Side-chain changes in a minibinder for a Tessaracoccus protein

The target is an AraC effector-binding domain-containing protein from Tessaracoccus.

Target sequence: MSDTLISSDAGWPEPALLEGEAIPTAVVRHDGVTVADLRDLFDSAYSKVALALGAQSNPPAGPAIAVYEGDVASTFSIEIGFPVDTALADPQDDIVGSELPPGPLAALTHIGPYDRLPDAWASLMGWLSTEGHTPGRRFGEIYVSEPGPDADPERLRTDLFVTLA

Starting binder, 64 residues: MSALERAAHYSPVYYNLMQAKYDPDITEEEIERYLSIIEELMEQTDDPEELALLQSVYDIIKSR

Computed backbone of the complex, before any changes:
């Protein structure tokens, strides 16, 4: 058991199947949301989680993550946060313990600006269809590099993943 | 919202639309529901970058 989300420096430049174990996270979690809620729920969310983790001496152990479950045509859940070395025992400041899901997963690394993420999702979903895999209900993104004033958008790394049904 | 937050908050839309695009059993009614959701999101923003992105996603699913 060696390939997990966040364990690969090179990532998955082509779609791949992963069998790794779940990775503990600390997140803000919202259930029963609709697309109308998304902007407000994400506003300042990562800063809030990082500040809370720093106050607990359990700082983020890896890049920012987002995990979703469900379908935008109805209601769905979101988790916004970071992986951690120490799983959270108790909630604090609306931060709860959760996980990046275990395998079986499909993953793909996107190198480039965020406005091409739809194309990356299309590549992963097209590959799953060609290979005969059914995507599951849990999916997400890992923002391995973070944008900044000096960051080259063409070199941003975002890893995509989805559970398999 | 930061650039990261702007990218992240539309990700479930990207996933569900691309899942729908590659679903051989998807109906026209289901496609119209997803298009309607994108139109709703377009009404909620004046940011030209967000509008351009939502339009590109709309065009991808419309042309399937």

Every structure and every effect on binding described here is a computed prediction, not a measurement.

Q: With the starting binder as the template, does changing its Ala7 to Leu, Arg33 to Ala and Tyr34 to Phe improve or worsen predicted binding?

A: It worsens it greatly. Phe34 lacks the hydroxyl that hydrogen-bonded to target Asp71, and of target Asp71, Val72 and Ala73 it holds only Val72. Ala33 lets go of target Ala73, while Leu7 leaves target Tyr114. A looser hold on that loop may contribute, but no single change can be blamed. The template stays.

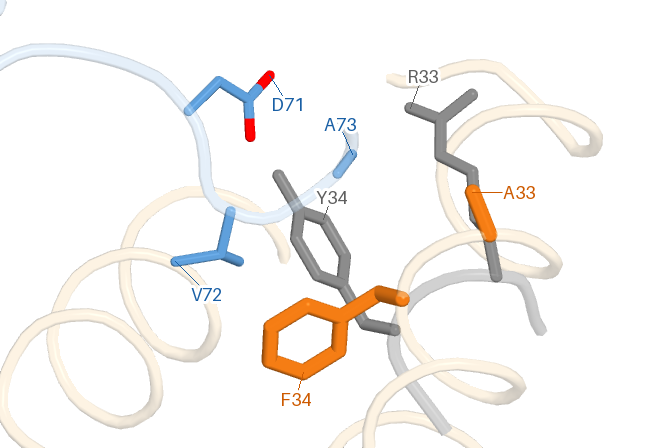
Tyr34 to Phe and Arg33 to Ala beside target Asp71, Val72 and Ala73, with old side chains gray, new ones orange and target residues blue. In every panel, a dashed line is a polar contact in that particular model; the text counts only contacts that most of the models share.

Q: Would Gln19 to Asn, Tyr34 to Ala and Ile60 to Val tighten or loosen the modelled grip?

A: Loosen it severely, leaving no reliable bound arrangement. In the template, Gln19 rests on target Met125 and Pro135, Tyr34 covers the target's Asp71 to Ala73 loop, and Ile60 has no lasting contact. Removing the tyrosine ring is a plausible cause, though unproven.

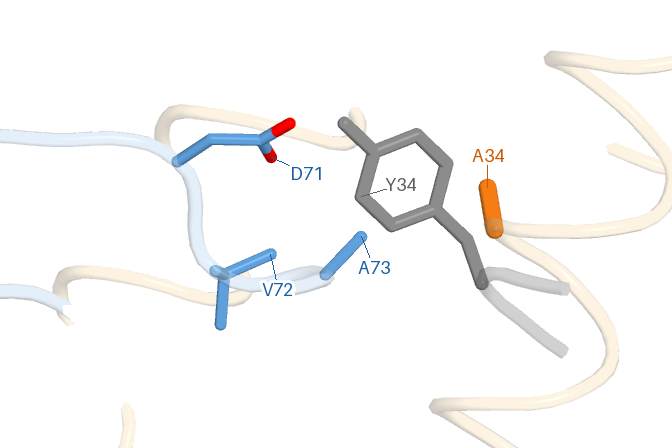
Tyr34 to Ala beside target Asp71, Val72 and Ala73.

Q: What's the likely effect of Ser11 to Ala?

A: A predicted gain in binding. Ser11 hydrogen-bonded to target Glu141. Ala11 gives up that bond but still touches Glu141 and adds contact with target Tyr68, while binder Leu4 picks up target Ala64 and Pro147. Alanine favors a helix, and its methyl group may suit the neighboring ring better than a hydroxyl does. This design becomes the template.

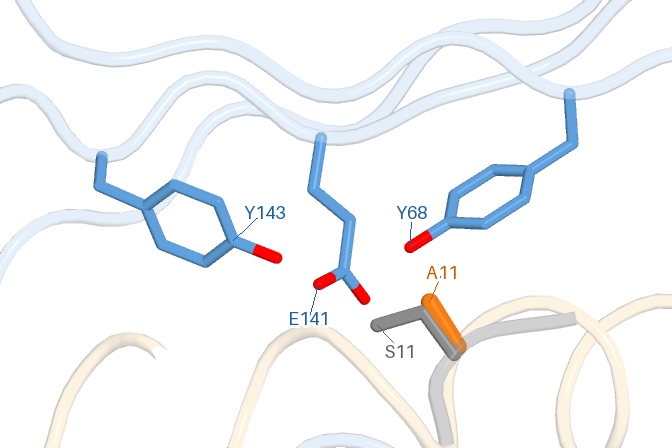
Ser11 to Ala among target Tyr68, Glu141 and Tyr143.

Q: Does combining His9 to Val, Asp25 to Asn, Arg33 to Lys and Gln44 to Ile improve or worsen predicted binding?

A: It improves it. Val9 meets the same target residues as histidine did, Leu38, Arg39 and Phe42, and a nonpolar side chain may suit that largely oily patch. Lys33 loses a hydrogen bond to the backbone of target Ala73, Ile44 only grazes target Ala36, and Asn25 stays off the interface. Elsewhere, the backbone of binder Ala8 gains a hydrogen bond to target Tyr143, and binder Tyr10 gains one to target Arg39. The credit cannot be divided, and all four changes enter the template.

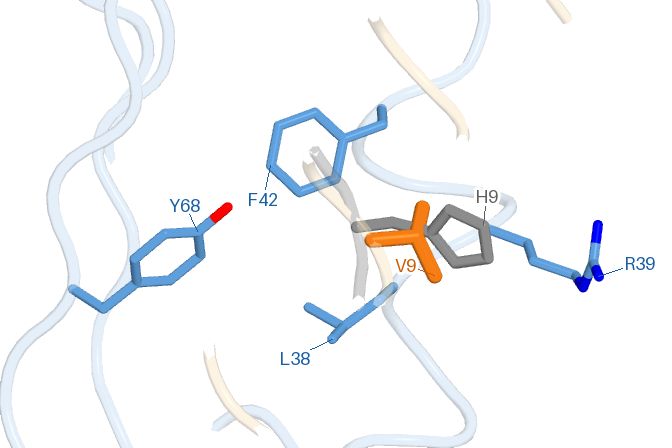
His9 to Val beside target Leu38, Arg39, Phe42 and Tyr68.

Q: Would Glu5 to Asn, Tyr14 to Met and Met18 to Leu tighten or loosen the modelled grip?

A: Loosen it a great deal. Glu5 lay against target Phe42 and Tyr46 and hydrogen-bonded to the backbone of target Ser44, whereas Asn5 makes no lasting contact. Met14 loses target Leu117, and Leu18 loses target Pro118. The nonpolar replacements look conservative, but each seems to cover less of that target helix. None is carried forward.

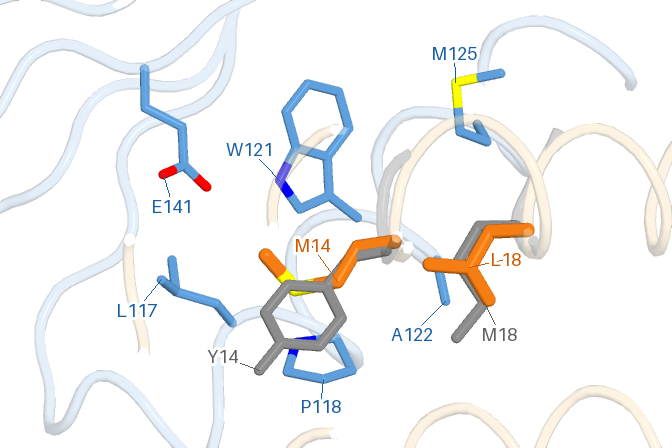
Met18 to Leu and Tyr14 to Met against target Leu117, Pro118, Trp121, Ala122 and Met125.

Q: What's the likely effect of Ala7 to Ile, Ala11 to Ser and Glu50 to Tyr?

A: A large predicted loss. Ser11 restores the hydrogen bond to target Glu141, but also undoes a change that helped on its own. Ile7 touches target Tyr114 just as alanine did, and Tyr50 gives up a salt bridge with target Arg39. The bond from binder Ala8 to target Tyr143 also disappears, suggesting that the first helix sits differently. The template is unchanged.

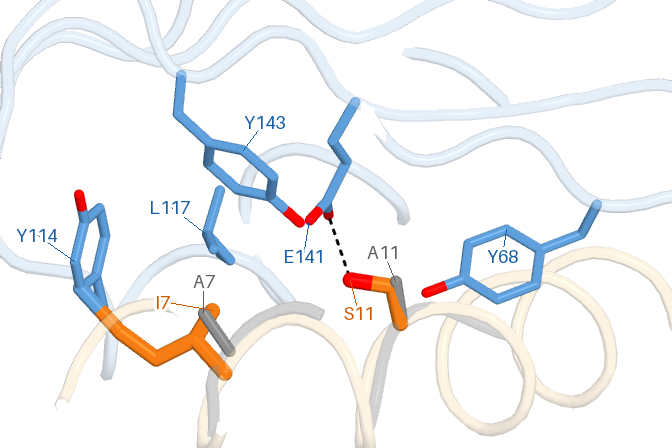
Ala11 to Ser and Ala7 to Ile near target Tyr68, Tyr114, Glu141 and Tyr143.

Q: Do Ala8 to Phe, Pro12 to Ile, Tyr22 to Asn and Ile37 to Leu together improve or worsen predicted binding?

A: They worsen it sharply, and the binder has no dependable placement. In the template, Ala8 nestles against target Phe42 and Tyr143, and Pro12 sits among target Tyr68, Val72, Phe76 and Phe139. Larger side chains may not fit there. Tyr22 and Ile37 also touch the target, so crowding is only one possible explanation.

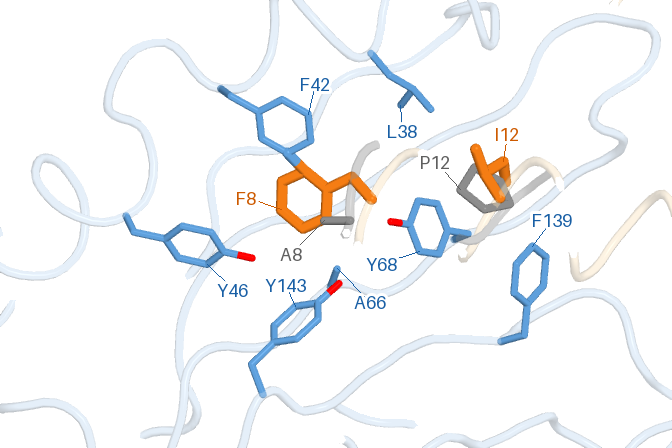
Ala8 to Phe and Pro12 to Ile among target Phe42, Tyr68, Phe139 and Tyr143.

Q: Would Leu4 to Gly, Asn16 to Val, Tyr22 to Lys and Pro48 to Glu tighten or loosen the modelled grip?

A: Loosen it markedly. Val16 cannot make asparagine's side-chain hydrogen bond to the backbone of target Val72, and Lys22 abandons target Ala122, Met125 and Gly126. Gly4 only brushes the target, and glycine may also destabilize the helix. Position 48 makes no lasting contact either way. All four are set aside.

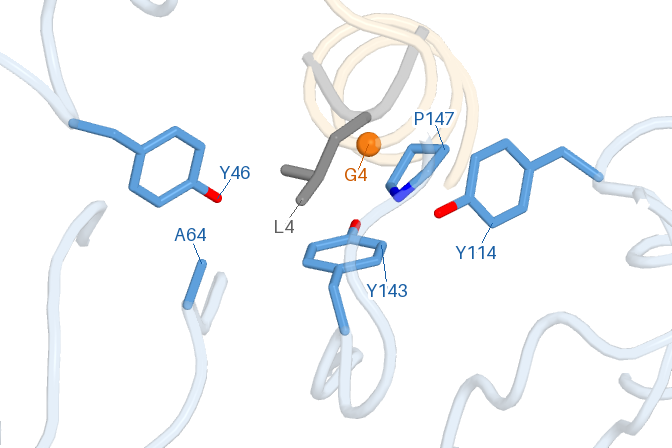
Leu4 to Gly near target Tyr46, Ala64, Tyr143 and Pro147.

Q: What's the likely effect of Tyr10 to Ala?

A: A large predicted loss, so Tyr10 stays. Its hydrogen bond to target Arg39 goes, and alanine makes no replacement contact. Binder Glu5 also loses its hold on target Phe42 and Ser44, and binder Gln19 leaves target Met125. Such scattered effects suggest that the tyrosine helps position the helix.

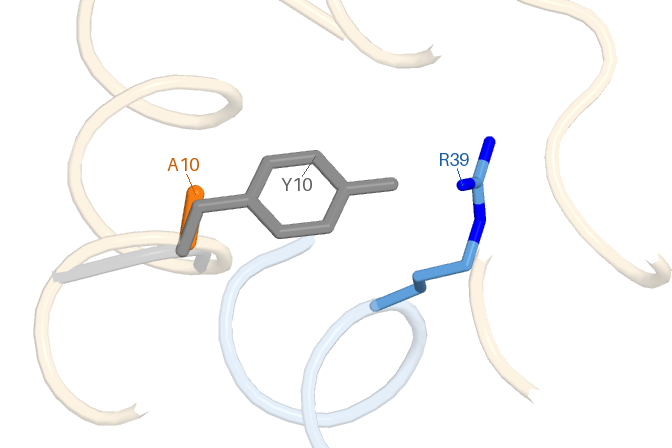
Tyr10 to Ala beside target Arg39.

Q: Does combining Ala3 to Tyr, Ala11 to Tyr, Tyr15 to Met and Leu53 to Val improve or worsen predicted binding?

A: It worsens it greatly, with no trustworthy complex emerging. The template's Tyr15 lies against target Trp121, Met125, Phe139 and Val162 and hydrogen-bonds to the backbone of target Gly136. Methionine has neither its ring nor its hydroxyl. Tyrosine may also be too bulky at 3 and 11, and valine may fall short of target Asp115 and Pro118. The causes cannot be separated.

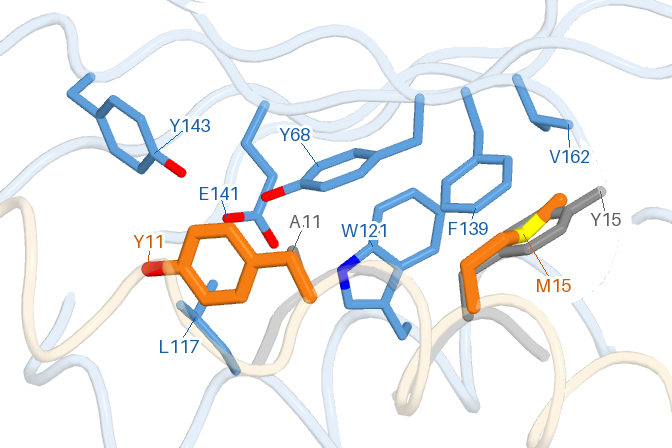
Tyr15 to Met and Ala11 to Tyr among target Tyr68, Trp121, Phe139, Glu141 and Val162.

Q: Would Leu4 to Ala, Ile37 to Ala and Glu40 to Val tighten or loosen the modelled grip?

A: Tighten it. Val40 makes new contact with target Val35 and Ala36, where glutamate had no steady partner. Both alanines touch less than their predecessors: Ala4 keeps target Tyr143, and Ala37 keeps target Val35 and Val72. Binder Glu5 gains a hydrogen bond to the backbone of target Ala45, while binder Tyr34 loses its bond to target Asp71. The new nonpolar contact and a slight reseating may outweigh the losses. All three changes join the template.

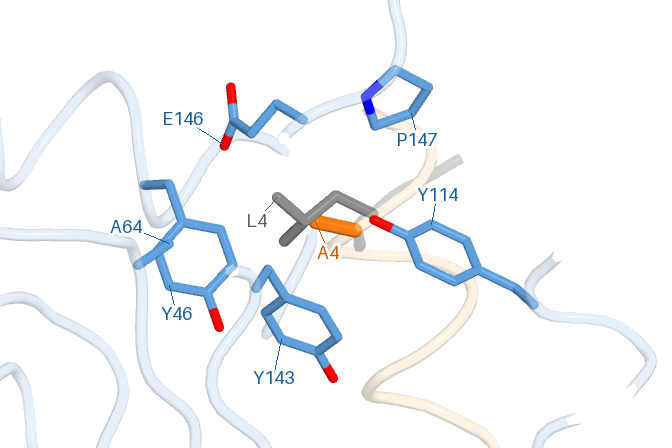
Leu4 to Ala near target Tyr46, Ala64, Tyr143 and Pro147.

Q: What's the likely effect of Asn16 to Val, Lys21 to Gln and Ile44 to Glu?

A: A large predicted loss. Glu44 forms a salt bridge with target Arg39, but Val16 loses the hydrogen bond to target Val72, and binder Pro12 slips away from target Phe76 and Phe139. Position 21 stays clear of the target. The binder appears to shift, though this design cannot show which change is responsible. The template stays.

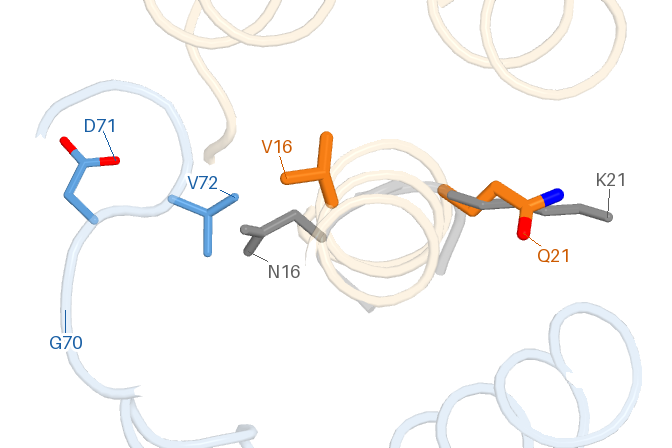
Asn16 to Val and Lys21 to Gln near target Gly70, Asp71 and Val72.

Q: Do Pro12 to Trp, Tyr34 to Asn, Val40 to Ile and Glu50 to Gln improve or worsen predicted binding?

A: They worsen it severely, and the bound position becomes uncertain. Tryptophan is probably too large for the aromatic pocket around Pro12, and Asn34 removes the ring that covers the target's Asp71 to Ala73 loop. Ile40 is a modest enlargement, and Glu50 only grazes target Arg39 in this template, so those changes seem less likely causes.

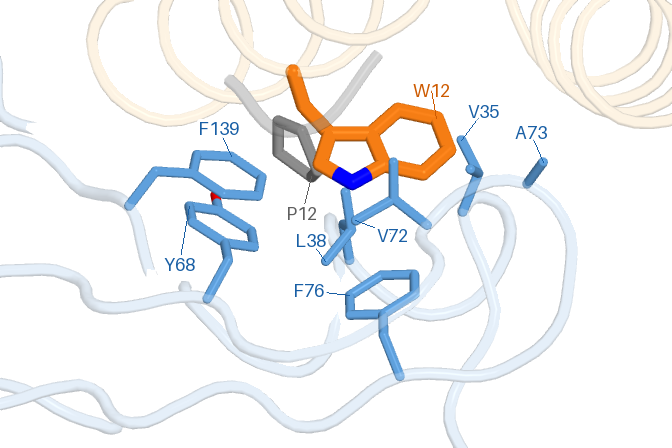
Pro12 to Trp among target Tyr68, Val72, Phe76 and Phe139.

Q: Would Val9 to Phe, Tyr14 to Leu, Gln19 to Glu and Ala37 to Ile tighten or loosen the modelled grip?

A: Loosen it considerably. Phe9 and Glu19 keep their predecessors' partners, Leu14 adds target Leu117 and Trp121, and Ile37 adds target Ala73. Those contacts do not explain the loss. One clue is that binder Tyr15 loses its hydrogen bond to target Gly136, perhaps because added bulk displaces the helix. None of the changes is kept.

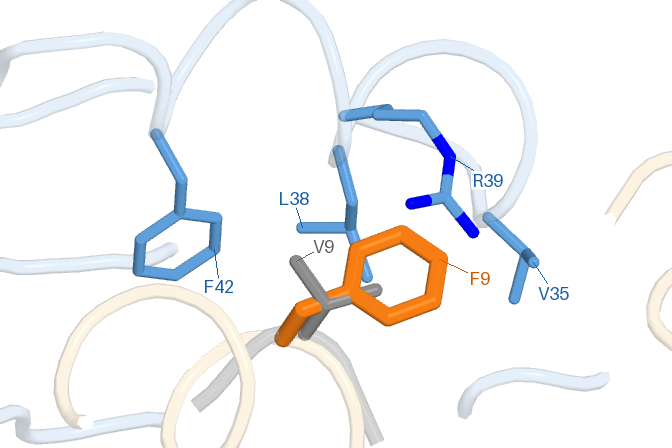
Val9 to Phe beside target Val35, Leu38, Arg39 and Phe42.

Q: What's the likely effect of Met18 to Arg?

A: A large predicted loss. Met18 spreads across target Pro118, Trp121, Ala122 and Met125. Arg18 keeps only Pro118, hydrogen-bonding to its backbone, and forms a salt bridge with target Asp119. Those polar bonds apparently cannot make up for uncovering the nonpolar patch. Met18 stays.

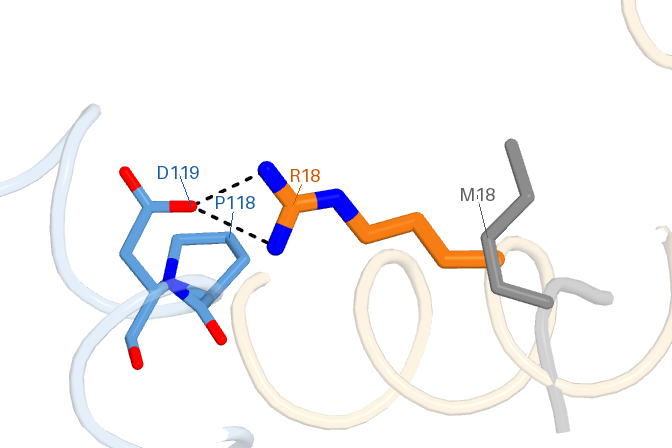
Met18 to Arg near target Pro118 and Asp119, with the old binder superimposed on the new pose.

Q: Does combining Asn16 to Val, Ala37 to Val and Ile44 to Glu improve or worsen predicted binding?

A: It worsens it greatly. Val16 hardly reaches target Val72, Val37 trades that residue for target Ala73, and Glu44 again pairs with target Arg39. Binder Pro12 again leaves target Phe76 and Phe139, as in the earlier design with both Val16 and Glu44, which hints that one or both unsettle it. The template is unchanged.

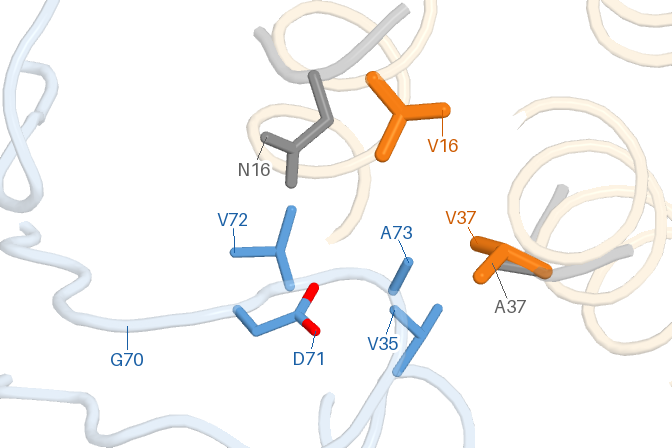
Ala37 to Val and Asn16 to Val near target Val35, Asp71, Val72 and Ala73.

Q: Would Ile44 to Glu alone tighten or loosen the modelled grip?

A: Loosen it a great deal, so Ile44 stays. Isoleucine only skimmed target Ala36, while glutamate forms a salt bridge with target Arg39. Binder Val13 loses target Val72, perhaps because the charge pair draws the binder out of place, but the contacts offer no firm explanation. Since Glu44 is enough for a large loss, the two earlier designs containing it cannot establish the cost of Val16.

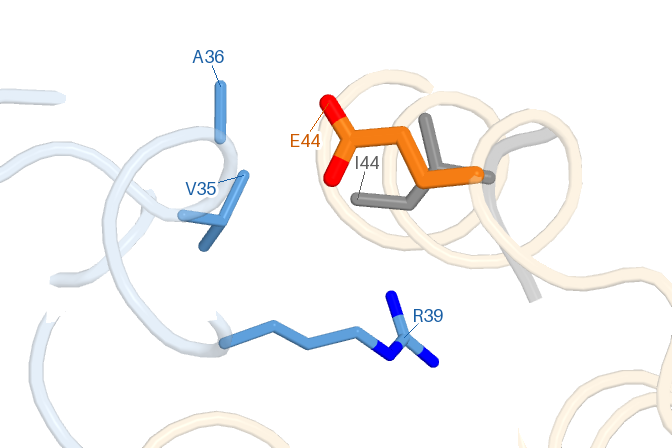
Ile44 to Glu beside target Val35, Ala36 and Arg39.

Q: What's the likely effect of Val57 to Tyr?

A: A large predicted loss. Tyr57 touches target Pro118 just as valine did, but binder Met18 loses that contact and binder Tyr22 loses target Ala122. Binder Glu49 also comes close to the like charge of target Asp115. The larger ring probably crowds this edge of the interface. Val57 stays.

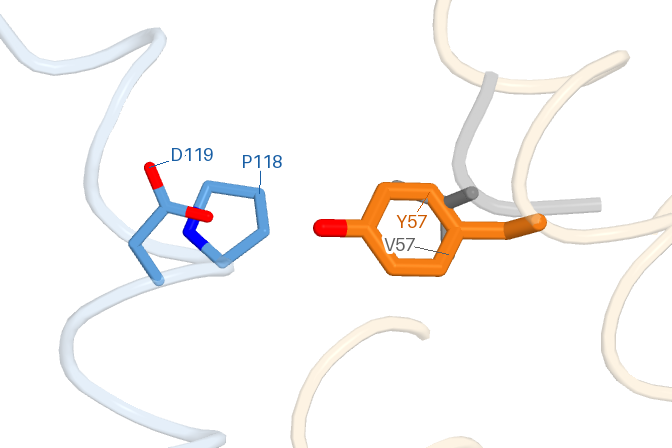
Val57 to Tyr beside target Pro118 and Asp119.

The best design overall carries Leu4 to Ala, His9 to Val, Ser11 to Ala, Asp25 to Asn, Arg33 to Lys, Ile37 to Ala, Glu40 to Val and Gln44 to Ile. Its predicted binding is far better than the starting binder's, and its interface is modelled with confidence.

Final sequence: MSAAERAAVYAPVYYNLMQAKYDPNITEEEIEKYLSAIEVLMEITDDPEELALLQSVYDIIKSR

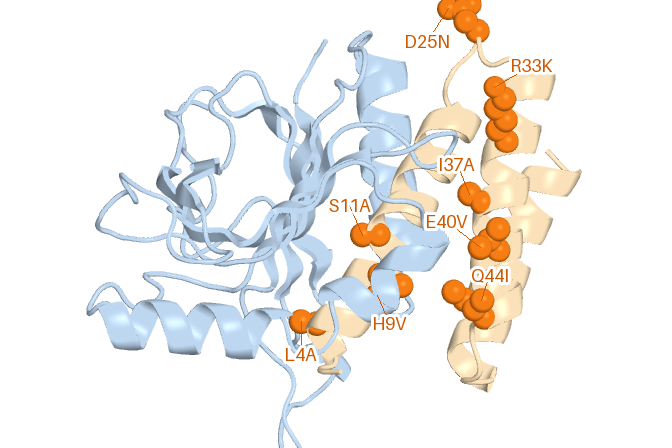
The whole final complex, with the target pale blue, the binder pale orange and side chains that differ from the start as orange spheres.

The predictions favor a binder whose first helix carries most of the interface, with compact side chains facing the target's aromatic residues: Ala8 against Phe42 and Tyr143, Val9 against Phe42, Ala11 against Tyr68, and Pro12 by Phe76 and Phe139. Farther along, they favor larger groups, with binder Tyr15 and Met18 covering target Trp121 and Met125, and binder Tyr22 beside them. Binder Asn16 and Tyr34 hold the loop around target Val72, binder Ala37 and Val40 meet target Val35, and binder Glu5 bonds to the target backbone from Ser44 to Tyr46.

Single changes give the firmest support, favoring Ala11, Met18, Val57 and Tyr10, although Tyr10 shows no steady target contact in the final model. The other preferences rest on contacts and grouped changes. The predictions argue against adding bulk at 8, 11, 12 or 57, removing the rings at 10, 15 or 34, and replacing the nonpolar side chains at 18 or 44 with charged ones, even when a salt bridge results.